# Substitutions in a minibinder against RhaS

The target is the HTH-type transcriptional activator RhaS from Salmonella typhimurium.

Target sequence: MTVLHSVDFFPSGKAPVAIEPRLPQAAFPEHHHDFHEIVIVEHGTGIHVFNGQPYTISGGTVCFVRDHDRHLYEHTDNLCLTNVLWRSPDAFQFLAGLDQLLPQEQDGYYPSHWRVNQSVLQQVRQLVGLMERAGDGMDAPAVANREILFMQLLVLLRRSSLMEGATNNDAKLNQLMAWLEDHFAEEVCWEAVAEQFSLSLRTLHRQLKQHTGLTPQRYLNRLRLIKARHLLRHSDHSVTEIAYRCGFGDSNHFSTLFRREFNWSPRDIRQGRDAIIQ

Starting binder sequence: MSKEERELYLEFLAEKGIDEDKLNSFKEKYMSGDDEDDFTEEDLKLDPFDVYMLFMQDEIEYEFEQWLKNR

Predicted starting complex, target first:
Amino acid sequence: MTVLHSVDFFPSGKAPVAIEPRLPQAAFPEHHHDFHEIVIVEHGTGIHVFNGQPYTISGGTVCFVRDHDRHLYEHTDNLCLTNVLWRSPDAFQFLAGLDQLLPQEQDGYYPSHWRVNQSVLQQVRQLVGLMERAGDGMDAPAVANREILFMQLLVLLRRSSLMEGATNNDAKLNQLMAWLEDHFAEEVCWEAVAEQFSLSLRTLHRQLKQHTGLTPQRYLNRLRLIKARHLLRHSDHSVTEIAYRCGFGDSNHFSTLFRREFNWSPRDIRQGRDAIIQ
Amino acid sequence: MSKEERELYLEFLAEKGIDEDKLNSFKEKYMSGDDEDDFTEEDLKLDPFDVYMLFMQDEIEYEFEQWLKNR
């Protein structure tokens, strides 16, 4: 297990916040770190395995990684993201009460991942740019300035997780994509789903392609295939049962799509043949 | 898409119950509504089949390939 240490990532080793862009993020093995991390996906796609649970991430995904969480990236496709790293609360000179702006675990569930719309993502880029341009001075005004910018980022992201009413296309698309994460196994009629979220079909296609590089049907199939791979590795269900559980109507079609996506058959994955040999 | 493949897709869709009226209805729905974005000149020129395939080709491709093998 790889442990990433704060001394390697923070300016002068004492700054409470650091910016770590990954343009692109390559596949990366399971690790944890002695600092906190906010992952902000700019564009592309990948699998983010977070405490053993696979998440499909794409442009607009935000994830709050705690200093004890274990995570990895795999199956990345031009995945570009920025990490905003921060140390324990006692590293801050001017900020207190940060925990009130962070996702809170409730009933054993930690709401680590959500989506922001394009407007919010643009504001995030601006704040991160200001944080990077603030430099690494350790005098009180310089530290205070960086801490203020970090607080602004936390407020922005927290408000986006609580955003009410989907009044613009970006917000509506985010609600639709969140809905797909919970309903990928159901039969999907794209006209009906677009109407459910008050989006035109044209806007759905264009915006989803902008965030993920995929058509809606290909994105849905990717969600299904990622879940299927997880079940192949962690259950004893038959290939046919897994295909149907994940929303495929034909196990042969499932196997064809699966091999196209992962370069291995479902049987190969079940048998562990995708492991590195030699 | 070739002219021959286009004709085969149209035959396939008709057998599924997706006739010219349904293709026209699909385009009307795609081109109408409260969309905040402007339509491009290219969007307005697409015929109903092209609009349908833009959105649905990935969904129906496997079934079409199976239908084609059984002809």

All structures here are model-generated, and every effect on binding is predicted from them rather than measured.

## K29H and D43Y

If we introduce K29H and D43Y, should we expect the binder to improve? No, expect a decline. In the starting binder, K29 on helix 2 only grazes the target's E191 and E195, while D43 on helix 3 forms a salt bridge with target R202. Tyrosine cannot supply that charge, which may matter, but the mutant cannot be placed reliably enough to tell.

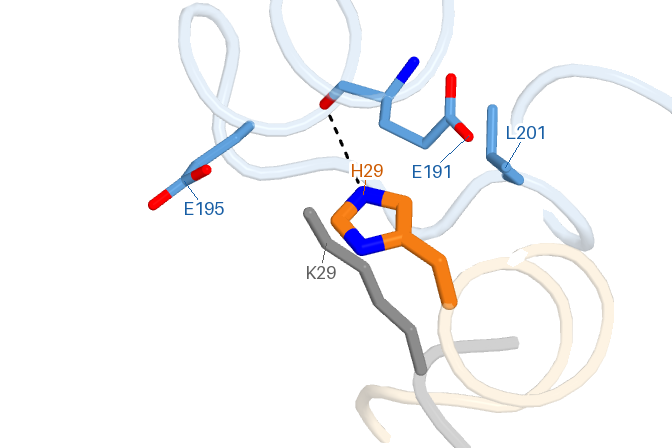
K29H near target E191, E195 and L201, with the old side chain gray, the new one orange and target residues blue. Dashes in these pictures mark polar contacts in a single prediction; the text goes by what most predictions agree on, which may be fewer bonds.

## E59D

Is predicted binding gained or reduced with E59D? Gained, by a wide margin. On binder helix 5, E59 simply rests against target Q217. Aspartate keeps that contact and adds hydrogen bonds to target Q217 and N221. The charge is the same, so the shorter side chain probably positions its carboxylate better. Elsewhere, binder K29 gains a salt bridge with target E191, and binder F55 meets target W190 and P216. This mutant becomes the parent sequence.

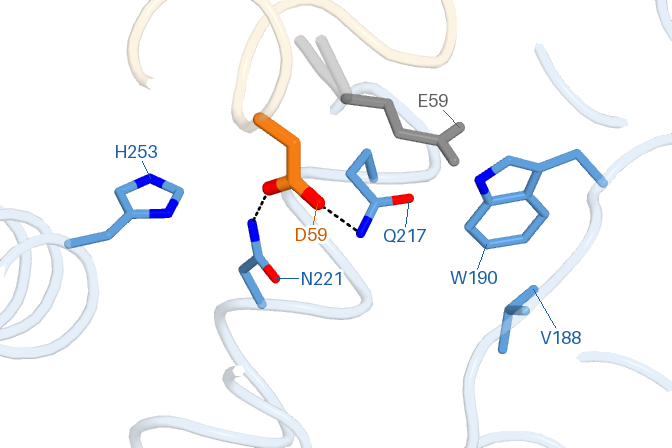
E59D with target W190, Q217, N221 and H253.

## K22F and D58P

Is modelled binding better after K22F and D58P, or not? Better, yes. On binder helix 2, K22 has no lasting contact, whereas F22 lies against target E191. On helix 5, P58 stays against target R218 but gives up the aspartate's hydrogen bond to target N221 and salt bridge with R260. Binder Y30 and Q57 gain backbone hydrogen bonds to target R202 and T215, respectively. Added packing or a stiffer backbone could be responsible, and both substitutions enter the parent sequence.

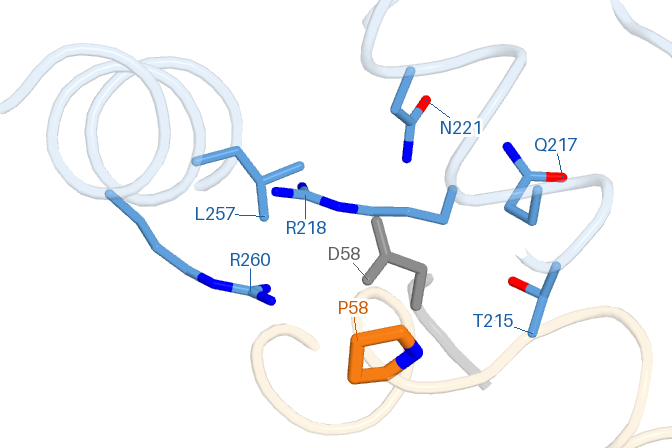
D58P with target T215, R218, N221 and R260.

## D43P

Should we expect D43P to improve the binder? No, expect a steep decline. In the current parent sequence, D43 forms a salt bridge with target R206. Proline removes the charge and may distort binder helix 3, though the mutant has no dependable bound structure to confirm either explanation.

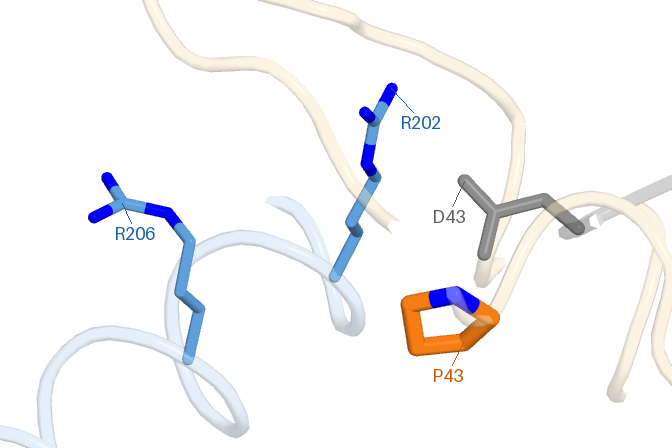
D43P with target R202 and R206.

## Q57K and E63M

Do Q57K and E63M raise or reduce predicted binding? They reduce it sharply. The binder's loop residue Q57 makes a backbone hydrogen bond to target T215, and E63 on helix 5 leans on target H253. Neither replacement holds a steady contact. The pair also makes the binder less negative, which may suit this arginine-rich site poorly.

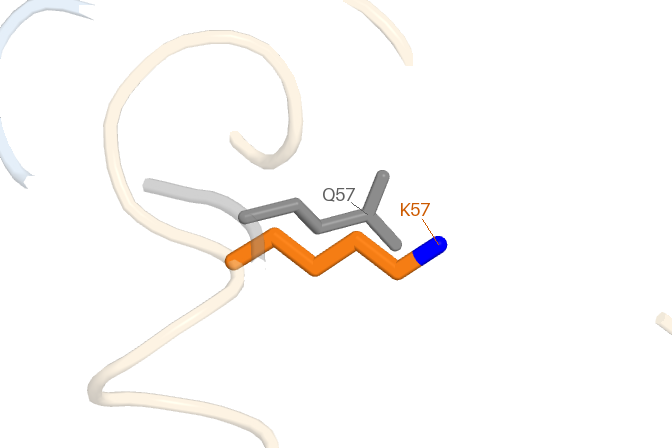
Q57K, with no target residue near enough to show.

## F39L and D59A

Is computed binding better after F39L and D59A? No, it's worse. In the binder's loop, leucine sits against target R202 just as F39 does. On helix 5, alanine touches target Q217 and R218 but loses the aspartate's salt bridge with R218, hydrogen bond to N221 and packing against L257. The missing carboxylate is a plausible cause, although the substitutions are not tested separately.

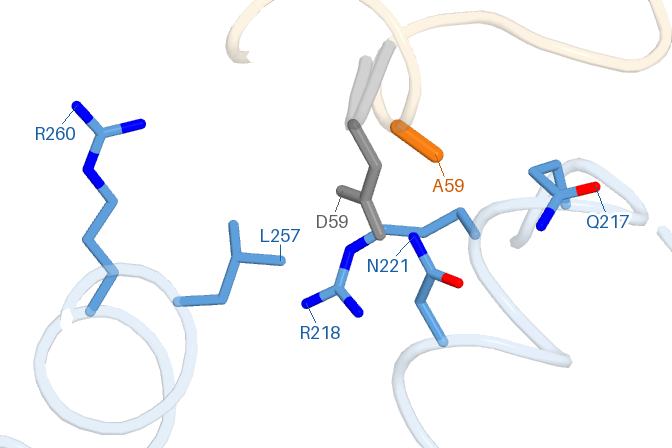
D59A with target Q217, R218, N221 and L257.

## D35L and Q57T

If we make D35L and Q57T, is improvement expected? No, a large decline is. Binder D35 reaches from a loop to hydrogen-bond with target S200 and T203 and pair with the charge of R202. Leucine can do none of this and finds no stable partner. Binder T57, meanwhile, only skims target T215, Q217 and R218, without the glutamine's backbone hydrogen bond. Both loops appear to lose polar anchors.

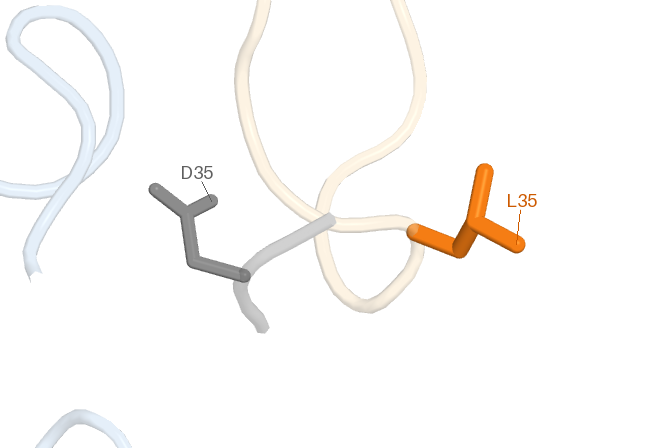
D35L, with the old binder overlaid on the new pose and no target residue close enough to draw.

## M31Y and D38P

Is binding predicted to be gained or reduced with M31Y and D38P? Greatly reduced. On binder helix 2, tyrosine presses against target R202, which methionine only brushes. Binder position 38 switches its backbone hydrogen bond from target R206 to R202, and binder Y30 loses its own to R202. Yet binder D37 and D43 gain salt bridges, so the contacts do not readily explain the drop. Proline may strain the loop.

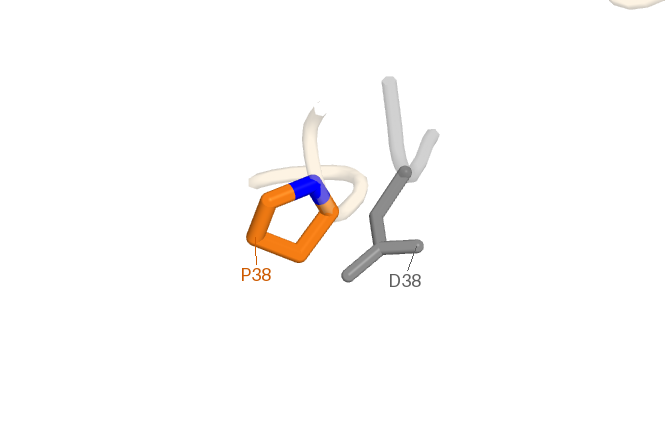
D38P, with no target residue within drawing range.

## D38L and D59E

Is modelled binding better after D38L and D59E, or not? It's worse. Binder L38 retains the backbone hydrogen bond to target R206. Binder E59 hydrogen-bonds to target N221 and H253 but lacks the salt bridge with R218, and binder Y62 comes away from target L257 and R260. This fits the earlier preference for the shorter acid at 59, though losing the charge at 38 could contribute.

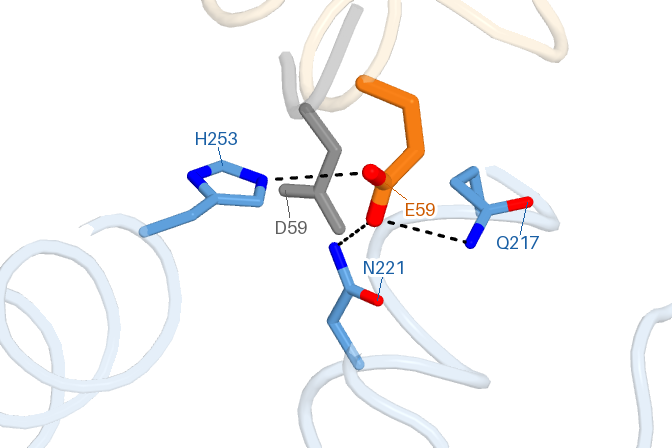
D59E with target Q217, N221 and H253, the old binder overlaid on the new pose.

## F22H

Should we expect a better binder from F22H? No, expect a worse one. Binder F22 packs against target E191, while the smaller, more polar histidine hardly reaches it. The binder's loop contacts also rearrange, with D35 losing target R202 and T203 as D34 picks up T203. The phenyl ring probably covers the glutamate's hydrocarbon portion better.

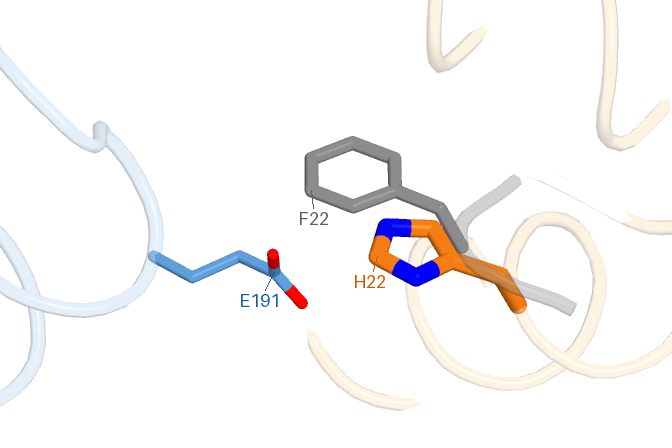
F22H with target E191.

## D34S and F39L

Is computed binding gained or reduced with D34S and F39L? Gained. Binder D34 has no consistent partner, and serine only lightly touches target R202. Leucine preserves the packing of binder F39 against that arginine. The new interaction is a backbone hydrogen bond from binder G33 to R202, suggesting that the loop settles more closely around it. Neither substitution can take sole credit, and both join the parent sequence.

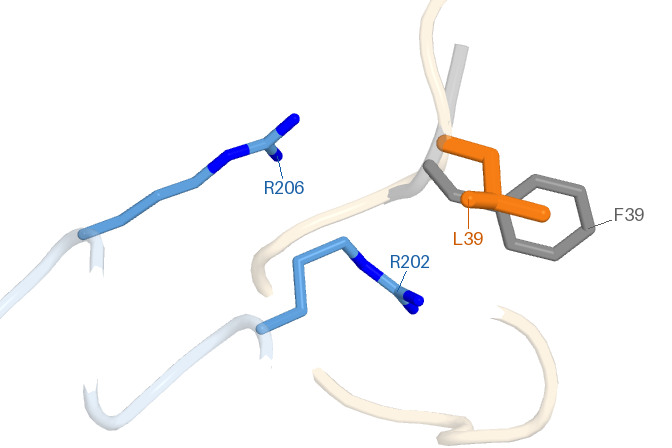
F39L with target R202 and R206.

## D38E

Is predicted binding better after D38E? Not better; essentially unchanged. Either acid at this binder loop position makes the backbone hydrogen bond to target R206, which may be why the extra length matters little. Binder K29 loses its packing against target E191 at no evident cost. The parent sequence keeps D38.

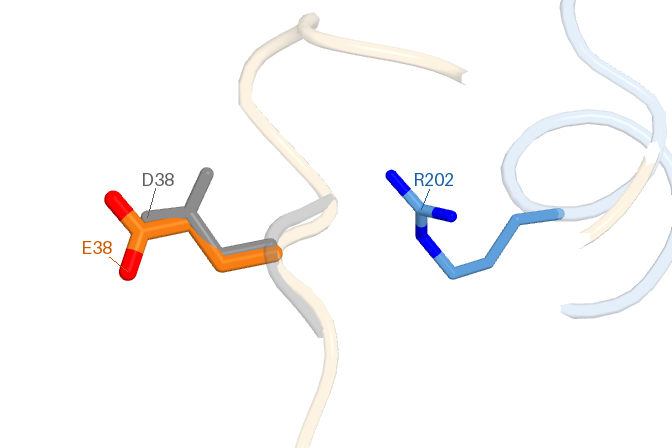
D38E with target R202.

## L54F

If we introduce L54F, should we expect an improvement? No, expect a decline. On binder helix 4, both side chains lie against target H205. Some contacts appear elsewhere, but binder F55 loses its main-chain hydrogen bond with target Q217, binder M56 leaves Q217, and binder G33 loses its bond to target R202. The bulkier ring may nudge the helix out of position.

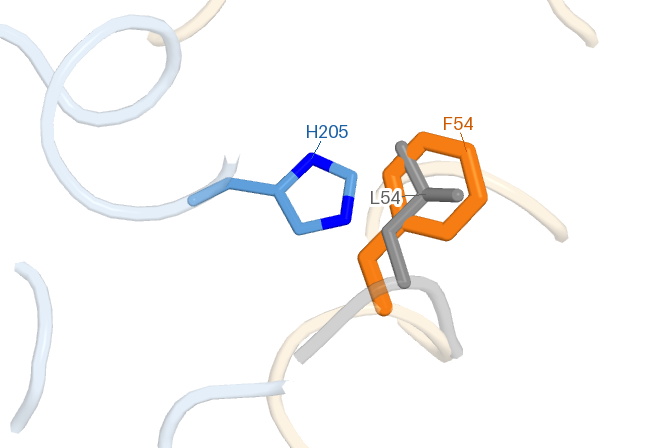
L54F with target H205.

## D37V and F55W

Do D37V and F55W raise or reduce modelled binding? They reduce it severely. Binder D37 hydrogen-bonds to target T203 and makes a backbone hydrogen bond to R202. Binder F55 nestles among target W190, L201, H205 and P216. Valine lacks a polar side chain and tryptophan may overfill that pocket, but the mutant's placement is too uncertain to check either idea.

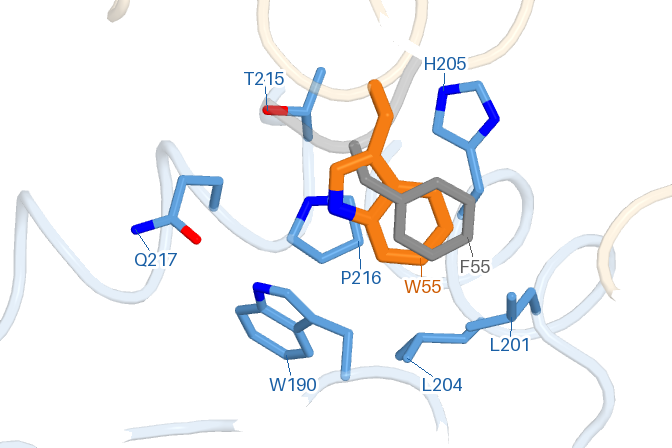
F55W with target W190, L201, H205 and P216.

## L54H and F55M

Is binding expected to be better after L54H and F55M? No, far worse. Binder H54 makes only glancing contact with target H205, where leucine packs. Binder M55 still reaches target W190, H205 and P216, but loses L201 and the main-chain hydrogen bond with Q217. Together, a polar ring and a flexible chain seem a poor replacement for the snug hydrophobic pair on helix 4.

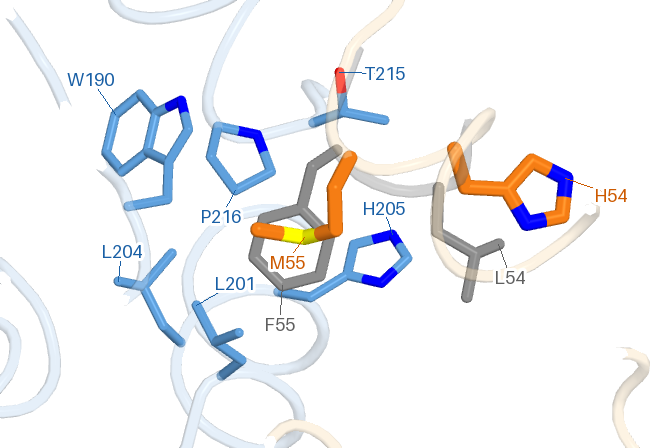
F55M and L54H with target W190, L201, H205 and P216.

## K3E and M56Y

Should we expect K3E and M56Y to improve the binder? No, expect no meaningful change. Position 3 on binder helix 1 has no persistent contact with either residue in place. On helix 4, tyrosine trades the methionine's contact with target Q217 for packing against target W190 and a hydrogen bond to its backbone. Binder G33 and Q57 lose their backbone hydrogen bonds, so gains and losses may cancel. Neither substitution is kept.

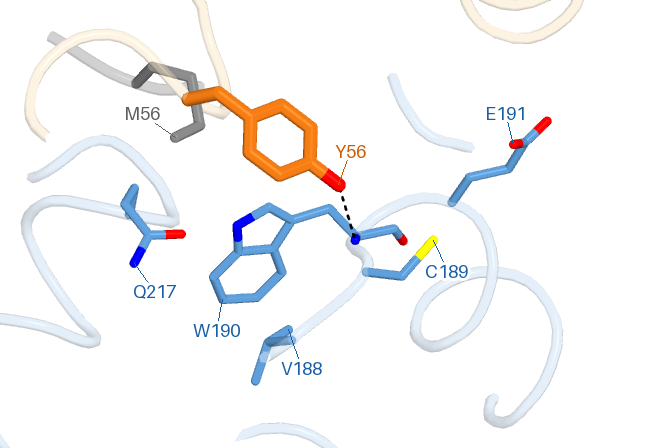
M56Y with target W190, E191 and Q217.

## What RhaS wants from a binder

The best design in the series carries K22F, D34S, F39L, D58P and E59D. It is predicted to bind far better than the start, with a confidently modelled interface.

Final sequence: MSKEERELYLEFLAEKGIDEDFLNSFKEKYMSGSDEDDLTEEDLKLDPFDVYMLFMQPDIEYEFEQWLKNR

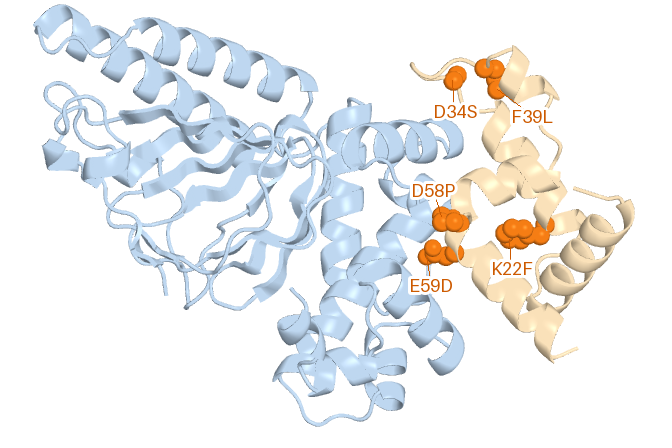
The final complex, with the target pale blue, the binder pale orange and side chains that differ from the start as orange spheres.

The predictions favor a hydrophobic center of the right size: binder F55 among target W190, L201, H205 and P216, with leucine rather than phenylalanine beside it at 54. On helix 2, binder F26 and Y30 cover target L201, and phenylalanine is preferred to histidine at 22, near target E191.

Around target S200, R202, T203 and R206, they favor acidic side chains and backbone hydrogen bonds. Binder D35, D37 and D43 supply the acids, while Y30, G33, D37 and D38 make the backbone bonds. At binder position 59, the clearest single-residue gain, they favor a short acid that can engage target R218 and N221. Glutamate at binder position 38 is tolerated, as is the pairing of E3 with Y56.

The predictions argue against proline at binder position 43. Mutants that put hydrophobic residues at 35 or 37, proline at 38, or replacements at 55 or 57 also fare much worse, although each carries another substitution that may share the blame.